Q: The target is ribosomal-protein-alanine acetyltransferase from Mycolicibacterium: MGWVDPPTEAEVAELLDATVDAVVTGDAALLVAEVDGQPAGFAYWRRYARPTHRPHADVEKVAVDPRWQGLGIGRLLMQGLIRAATESHVEVLTLDLRADNKRAARLYESLDFKRYGVLERFVAVGELRYDKLFYALDLRRLP
The starting binder is a nanobody, numbered sequentially along its chain: EVQLVESGGGLVQAGGSLRLSCVASGIIGDDSMLAWYRQPPGNERDWVATIELDLTFYADSVKGRFTVSRDNAKNTLYLQMNSLEPEDTATYYCWDSDYDIWGQGTLVTVSS

Structure prediction before any mutation:
Amino acid sequence: MGWVDPPTEAEVAELLDATVDAVVTGDAALLVAEVDGQPAGFAYWRRYARPTHRPHADVEKVAVDPRWQGLGIGRLLMQGLIRAATESHVEVLTLDLRADNKRAARLYESLDFKRYGVLERFVAVGELRYDKLFYALDLRRLP
Amino acid sequence: EVQLVESGGGLVQAGGSLRLSCVASGIIGDDSMLAWYRQPPGNERDWVATIELDLTFYADSVKGRFTVSRDNAKNTLYLQMNSLEPEDTATYYCWDSDYDIWGQGTLVTVSS
Repeated sequence: MGWVDPPTEAEVAELLDATVDAVVTGDAALLVAEVDGQPAGFAYWRRYARPTHRPHADVEKVAVDPRWQGLGIGRLLMQGLIRAATESHVEVLTLDLRADNKRAARLYESLDFKRYGVLERFVAVGELRYDKLFYALDLRRLP
Repeated sequence: EVQLVESGGGLVQAGGSLRLSCVASGIIGDDSMLAWYRQPPGNERDWVATIELDLTFYADSVKGRFTVSRDNAKNTLYLQMNSLEPEDTATYYCWDSDYDIWGQGTLVTVSS
């Protein structure tokens, strides 16, 4: 009610009264999003285990409950992950996704992640094959 | 094609117990967000329980009675349902976040 233009994802998330709780260690950050006290999604990154890659972390999971997909929870989670990474002095965040997940790709690009690679037909689901896209966000290049 | 198959449903008297299983036909990640939903006859699908990593969450209507768990070695999600009530009658579905897929459901009927 009352919308003149379509609401942004941020505006929708505020209307849902979503909250995000974070648990941060030196090696990982886990964020849990809730709507009305119910789990709406979660996301986490973990520092690379290899010593030469320790300044960097991988976003290993971003999941949103079916009830709230497409309603801004993913953006809230990613913004929280980026904030936690900055505060933990992570230098680069990496992530990857199936190429058919265009909504997630647009989200990551809107948060200044840059695609650096593609593995063609890498992800196997039964007989189906999907390209895998690789993105990075270089936190050292903040203004 | 990865499929989720629920089993363990059936007819049970109020106060009884059932254990539901959801088996994946392919590999799902150890960190997948997994959930149980239920659809009472003639109603919409309602959230029941979620497990992510070691964290578990429950709808208020089932807290203390239901327990969700996972066995990653068997690619299986479980729902232990105790102290069943007629209001728990529904088709129970599992959902996996890695593939964003649902099972076909297993019917639970709780008689008074």
How does it sit?

A: Structures and outcomes here all come from computation, not measurement. The nanobody covers several target strands and an adjoining loop. On the strands, its M33 and E52 lie against the target's F42, and its D98 forms a salt bridge with the target's K61. At the loop, its framework Y37 hydrogen-bonds to the target's D65 and R67, while its W95 and W102 rest on the target's P66.

Q: The first step is D31N/S32R/F57Y. Binder D31 hydrogen-bonds to target Y44 and pairs with K61, near E60. Binder S32 grazes target K61, and binder F57 rests on target P39. What happens?

A: Predicted binding is improved, and all three substitutions carry forward. N31 keeps the bond to target Y44 without the salt bridge, R32 brushes target F42, and Y57 stays on target P39. Binder D100 gains a hydrogen bond to target Q69. Removing a negative charge beside target E60 may help, though the substitutions are not separated here.

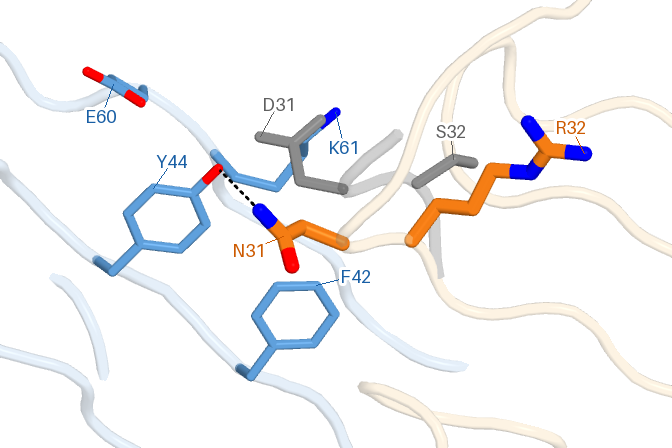
D31N/S32R near target F42, Y44, E60 and K61, with old side chains gray, new ones orange and target residues blue. These views use one predicted model apiece and draw its polar contacts as dashes; a bond that most other predictions lack is treated as absent in the text.

Q: What about D30E/D100N? Binder D30 has no steady contact, and D100 bonds to target Q69.

A: The pair is predicted to bind better and is kept. E30 makes a backbone hydrogen bond to target K61, and N100 retains the bond to target Q69, which evidently needs no charge. Either could account for the gain.

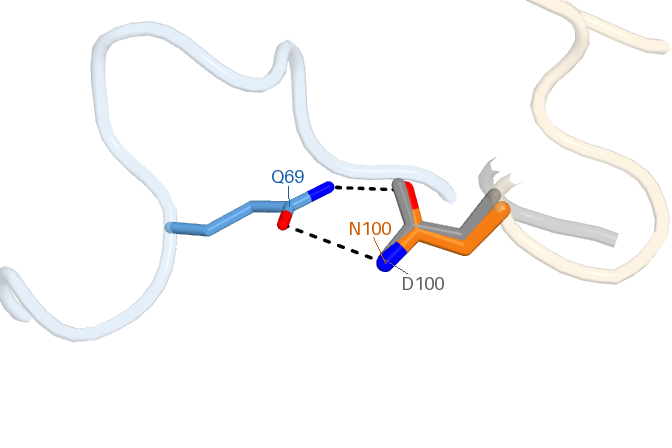
D100N beside target Q69.

Q: And M33S/T50V? Binder M33 lies against target P39, G41 and D65, and binder T50 against target P39.

A: This ranks far worse than the best design so far, with no reliable placement on the target. Serine probably leaves empty much of the space methionine fills, though losing threonine's hydroxyl could also matter.

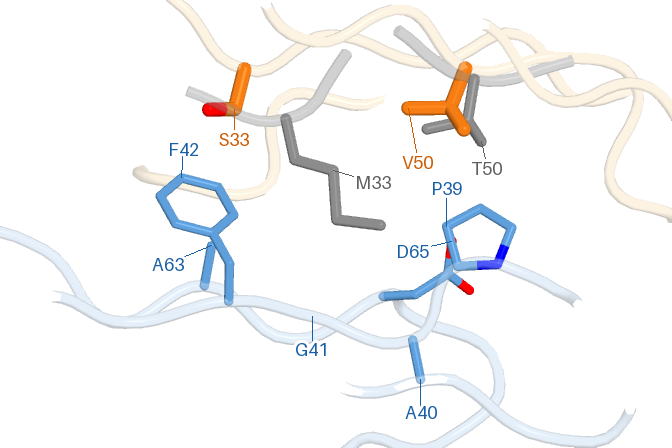
M33S/T50V overlaid on the earlier pose, with target P39, A40, G41, F42, A63 and D65.

Q: How does L53E/S97G fare? Binder L53 contacts target L30 and F42, while binder S97 just reaches target A63.

A: It brings a large predicted loss, and the binding position becomes uncertain. Glutamate puts a charge against a greasy patch, and glycine may loosen CDR3; either is a plausible cause.

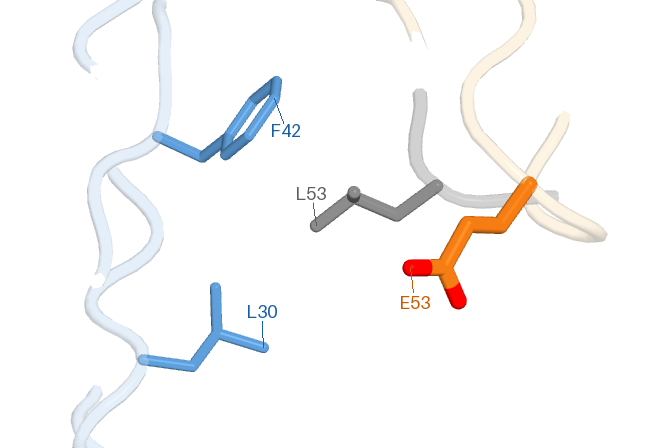
L53E overlaid on the earlier pose, with target L30 and F42.

Q: Next is T50Y/Y99L, where binder T50 touches target P39 and binder Y99 touches target V125. What follows?

A: Predicted binding is sharply reduced, and no convincing complex emerges. Tyrosine may be too large beside target P39, or leucine may replace the ring at binder position 99 poorly.

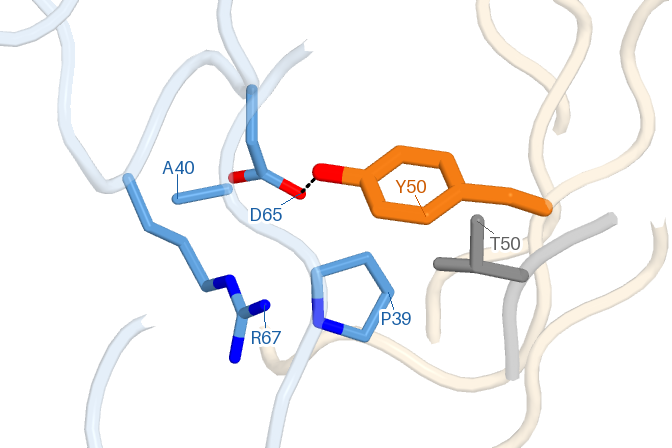
T50Y with target P39, A40, D65 and R67.

Q: What does N100V do, given that binder N100 hydrogen-bonds to target Q69?

A: It is predicted to impair binding severely. Valine only grazes target R98, and binder N31 also loses its bond to target Y44. Valine's side chain cannot hydrogen-bond as aspartate and asparagine do, which suggests the polar link matters.

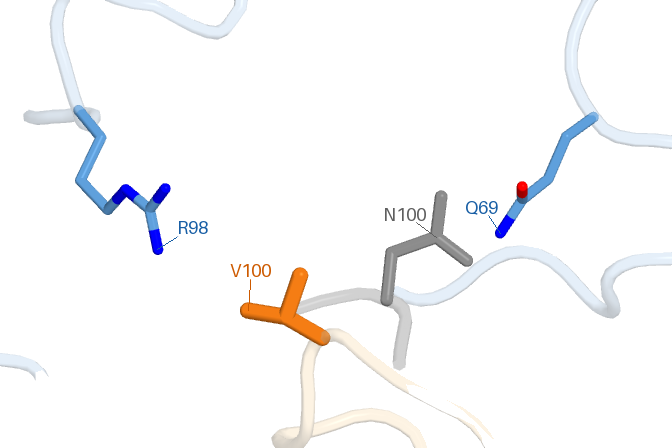
N100V with target Q69 and R98.

Q: And N31D? Binder N31 packs against target Y44 and hydrogen-bonds to it.

A: The variant ranks much worse and has no dependable pose. Repulsion from target E60 is a possible reason. The starting design does dock with D31, however, so the cost seems to depend on its surroundings, which now include binder E30.

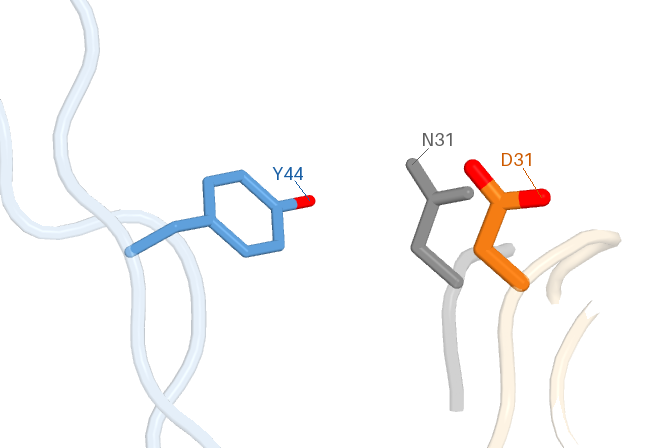
N31D overlaid on the earlier pose, with target Y44.

Q: What comes of R32L/Y99E/N100R? In the binder, R32 brushes target F42, Y99 rests on target V125, and N100 bonds to target Q69.

A: The predicted loss is large, and the nanobody cannot be placed with confidence. Glutamate suits a nonpolar partner poorly, and arginine may be too long for the link to target Q69, but no single substitution can be blamed.

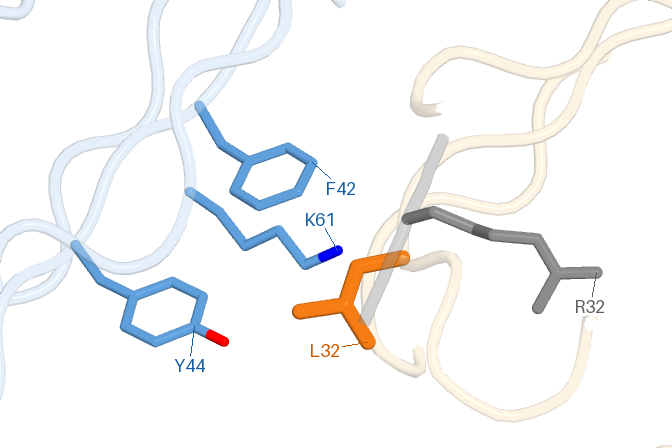
R32L with target F42, Y44 and K61.

Q: What about N31Y, replacing the binder asparagine that bonds to target Y44?

A: It is predicted to bind far worse. The tyrosine packs against target Y44 and R46 and hydrogen-bonds to R46, but the bond to Y44 disappears, and binder L53 leaves target F42. The larger ring seems to gain contacts by disturbing more useful ones.

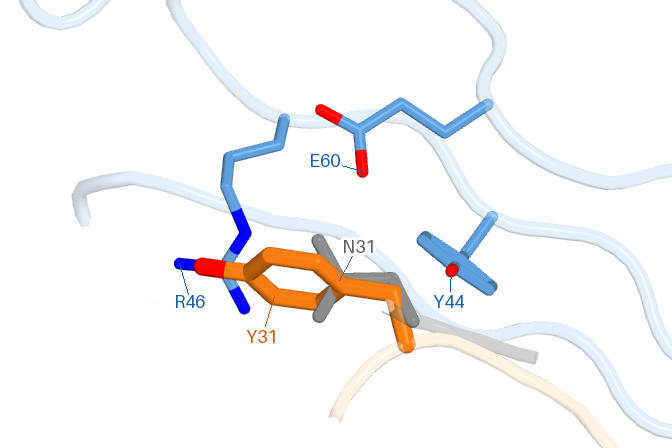
N31Y with target Y44, R46 and E60, the old binder overlaid on the new pose.

Q: And E30I/R32K/D98E? Binder E30 has a backbone bond to target K61, binder R32 skims target F42, and binder D98 pairs with target K61.

A: Predicted binding falls steeply. K32 and E98 preserve their predecessors' contacts, but I30 has no steady partner, and binder N31 loses target Y44 altogether. A disturbed CDR1 loop could explain this, though which substitution is responsible is unclear.

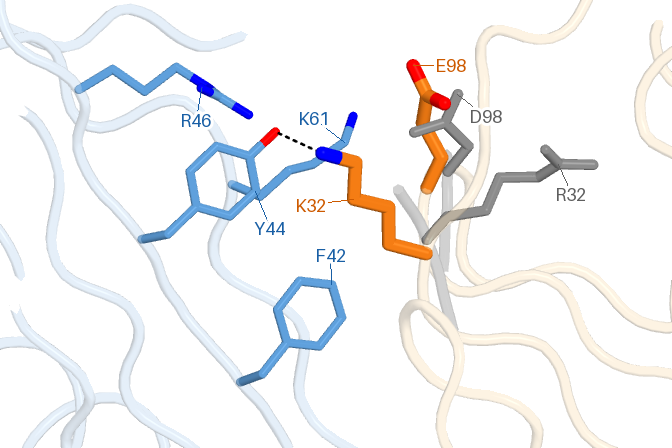
R32K/D98E with target F42, Y44, R46 and K61.

Q: How does R32A/E52F fare? Binder R32 lightly touches target F42, and binder E52 packs against it.

A: This is a predicted gain and becomes the best design so far. F52 spans target F42, Y44 and K61, while A32 only grazes K61. Binder N31 adds packing on target K61 and binder Y57 on target F42, although a few contacts lapse, including binder L53 with target L30. A ring probably suits this aromatic surface better than a carboxylate, but removing the arginine may contribute too.

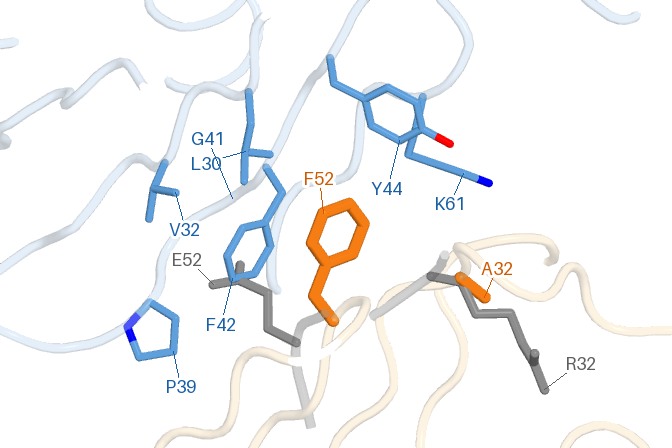
R32A/E52F with target L30, V32, P39, G41, F42, Y44 and K61.

Q: What about N31Y/M33F? Binder N31 now bonds to target Y44 and K61, and binder M33 lies on target F42, A63 and D65.

A: It ranks far worse. The nanobody shifts, with Y31 against target L30, F42 and Y44, and F33 along target P39 through F42 and on D65. Position 31 loses its hydrogen bonds, and binder F52 leaves target Y44. Since N31Y alone is already a predicted loss, the effect of F33 remains uncertain.

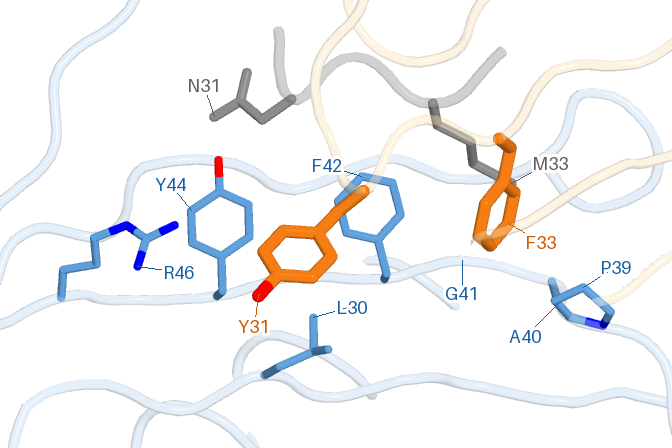
N31Y/M33F with target L30, P39, A40, G41, F42, Y44 and R46.

Q: And G29P? Binder G29, in CDR1, has no steady contact with the target.

A: The substitution is predicted to improve binding and is retained. Proline makes no steady contact either, though binder T50 now packs against target F42. The contacts explain little; proline may stiffen CDR1 in a useful shape.

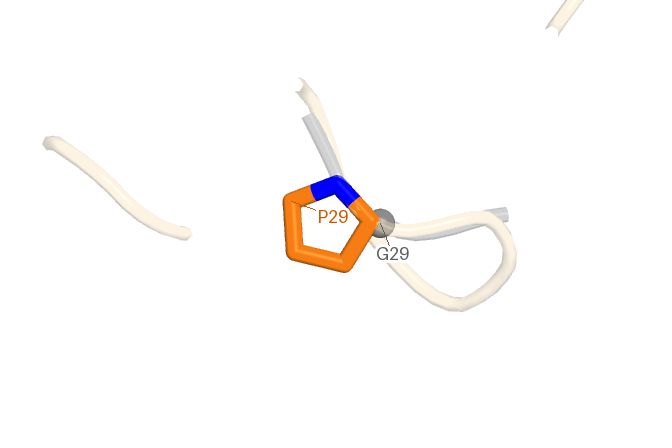
G29P, with no target residue close enough to draw.

Q: What follows from N31Q/M33N? Binder N31 bonds to target Y44 and leans on K61, and binder M33 covers target F42, A63 and D65.

A: Predicted binding is greatly reduced, with no trustworthy pose. Glutamine may overreach the hydrogen bond, while asparagine is shorter and more polar than methionine and probably packs less well.

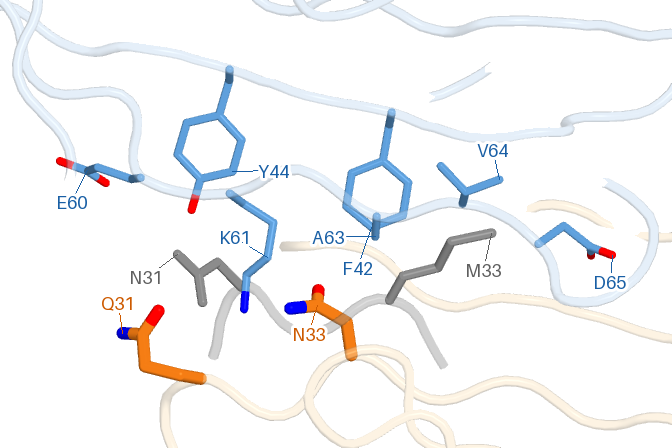
N31Q/M33N with target F42, Y44, E60, K61, A63, V64 and D65.

Q: How about L55Y/S97V? Binder L55 skims target L30, V32 and F42, and binder S97 skims target A63.

A: The pair is predicted to bind much worse. Y55 packs against target V23 and L30 and hydrogen-bonds to target T25, while V97 still only grazes target A63. The pose shifts, costing binder N31, M33 and W47 their packing on target Y44, D65 and R67, respectively. The new contacts at the edge may pull the nanobody out of register.

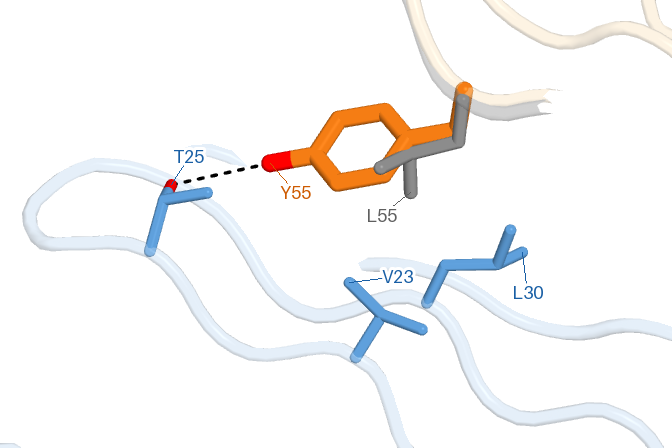
L55Y with target V23, T25 and L30, the old binder overlaid on the new pose.

Q: And N31F/T50S/L53V? Binder N31 bonds to target Y44, binder T50 touches target F42, and binder L53 rests on target Y44.

A: A large predicted loss results. F31 only brushes target F42, Y44 and R46, S50 grazes target P39, and V53 has no steady contact. Binder F52 also loses target Y44 and K61. The missing hydrogen bond and two smaller side chains probably loosen the fit together.

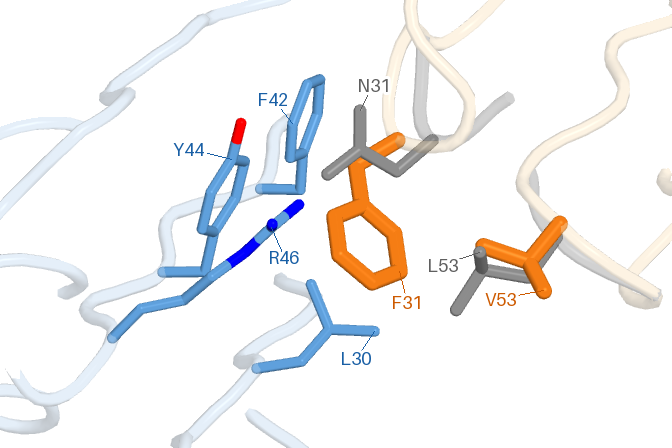
N31F/L53V with target L30, F42, Y44 and R46, the old binder overlaid on the new pose.

Q: Which design is best overall?

A: The one carrying G29P/D30E/D31N/S32A/E52F/F57Y/D100N ranks far better than the start and has a confidently predicted interface: EVQLVESGGGLVQAGGSLRLSCVASGIIPENAMLAWYRQPPGNERDWVATIFLDLTYYADSVKGRFTVSRDNAKNTLYLQMNSLEPEDTATYYCWDSDYNIWGQGTLVTVSS

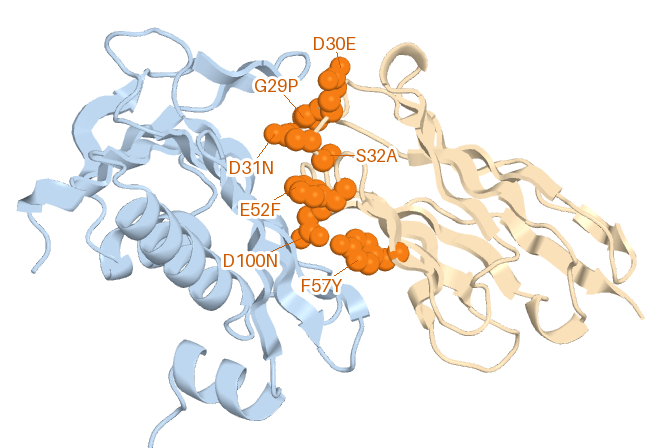
The whole final complex, with the target pale blue, the binder pale orange and side chains that differ from the start as orange spheres.

Q: What does this target want from a binder?

A: The predictions favor nonpolar and aromatic cover over the target's P39, F42 and Y44, supplied by binder M33, W47, T50, F52, L53 and Y57, although changes at these positions come only in combinations. Binder Y37 hydrogen-bonds to the target loop at D65 and R67, and binder W95 and W102 cover target P66.

Around that packing, the predictions favor compact, neutral amides: binder N31 for target Y44 and binder N100 for target Q69. Binder D98 supplies an acid for target K61, and proline is preferred to glycine at binder position 29. They argue against aspartate or a ring at binder position 31, valine at 100 and, more tentatively, short polar residues at 33 or bulky additions that gain contacts while displacing the central ones.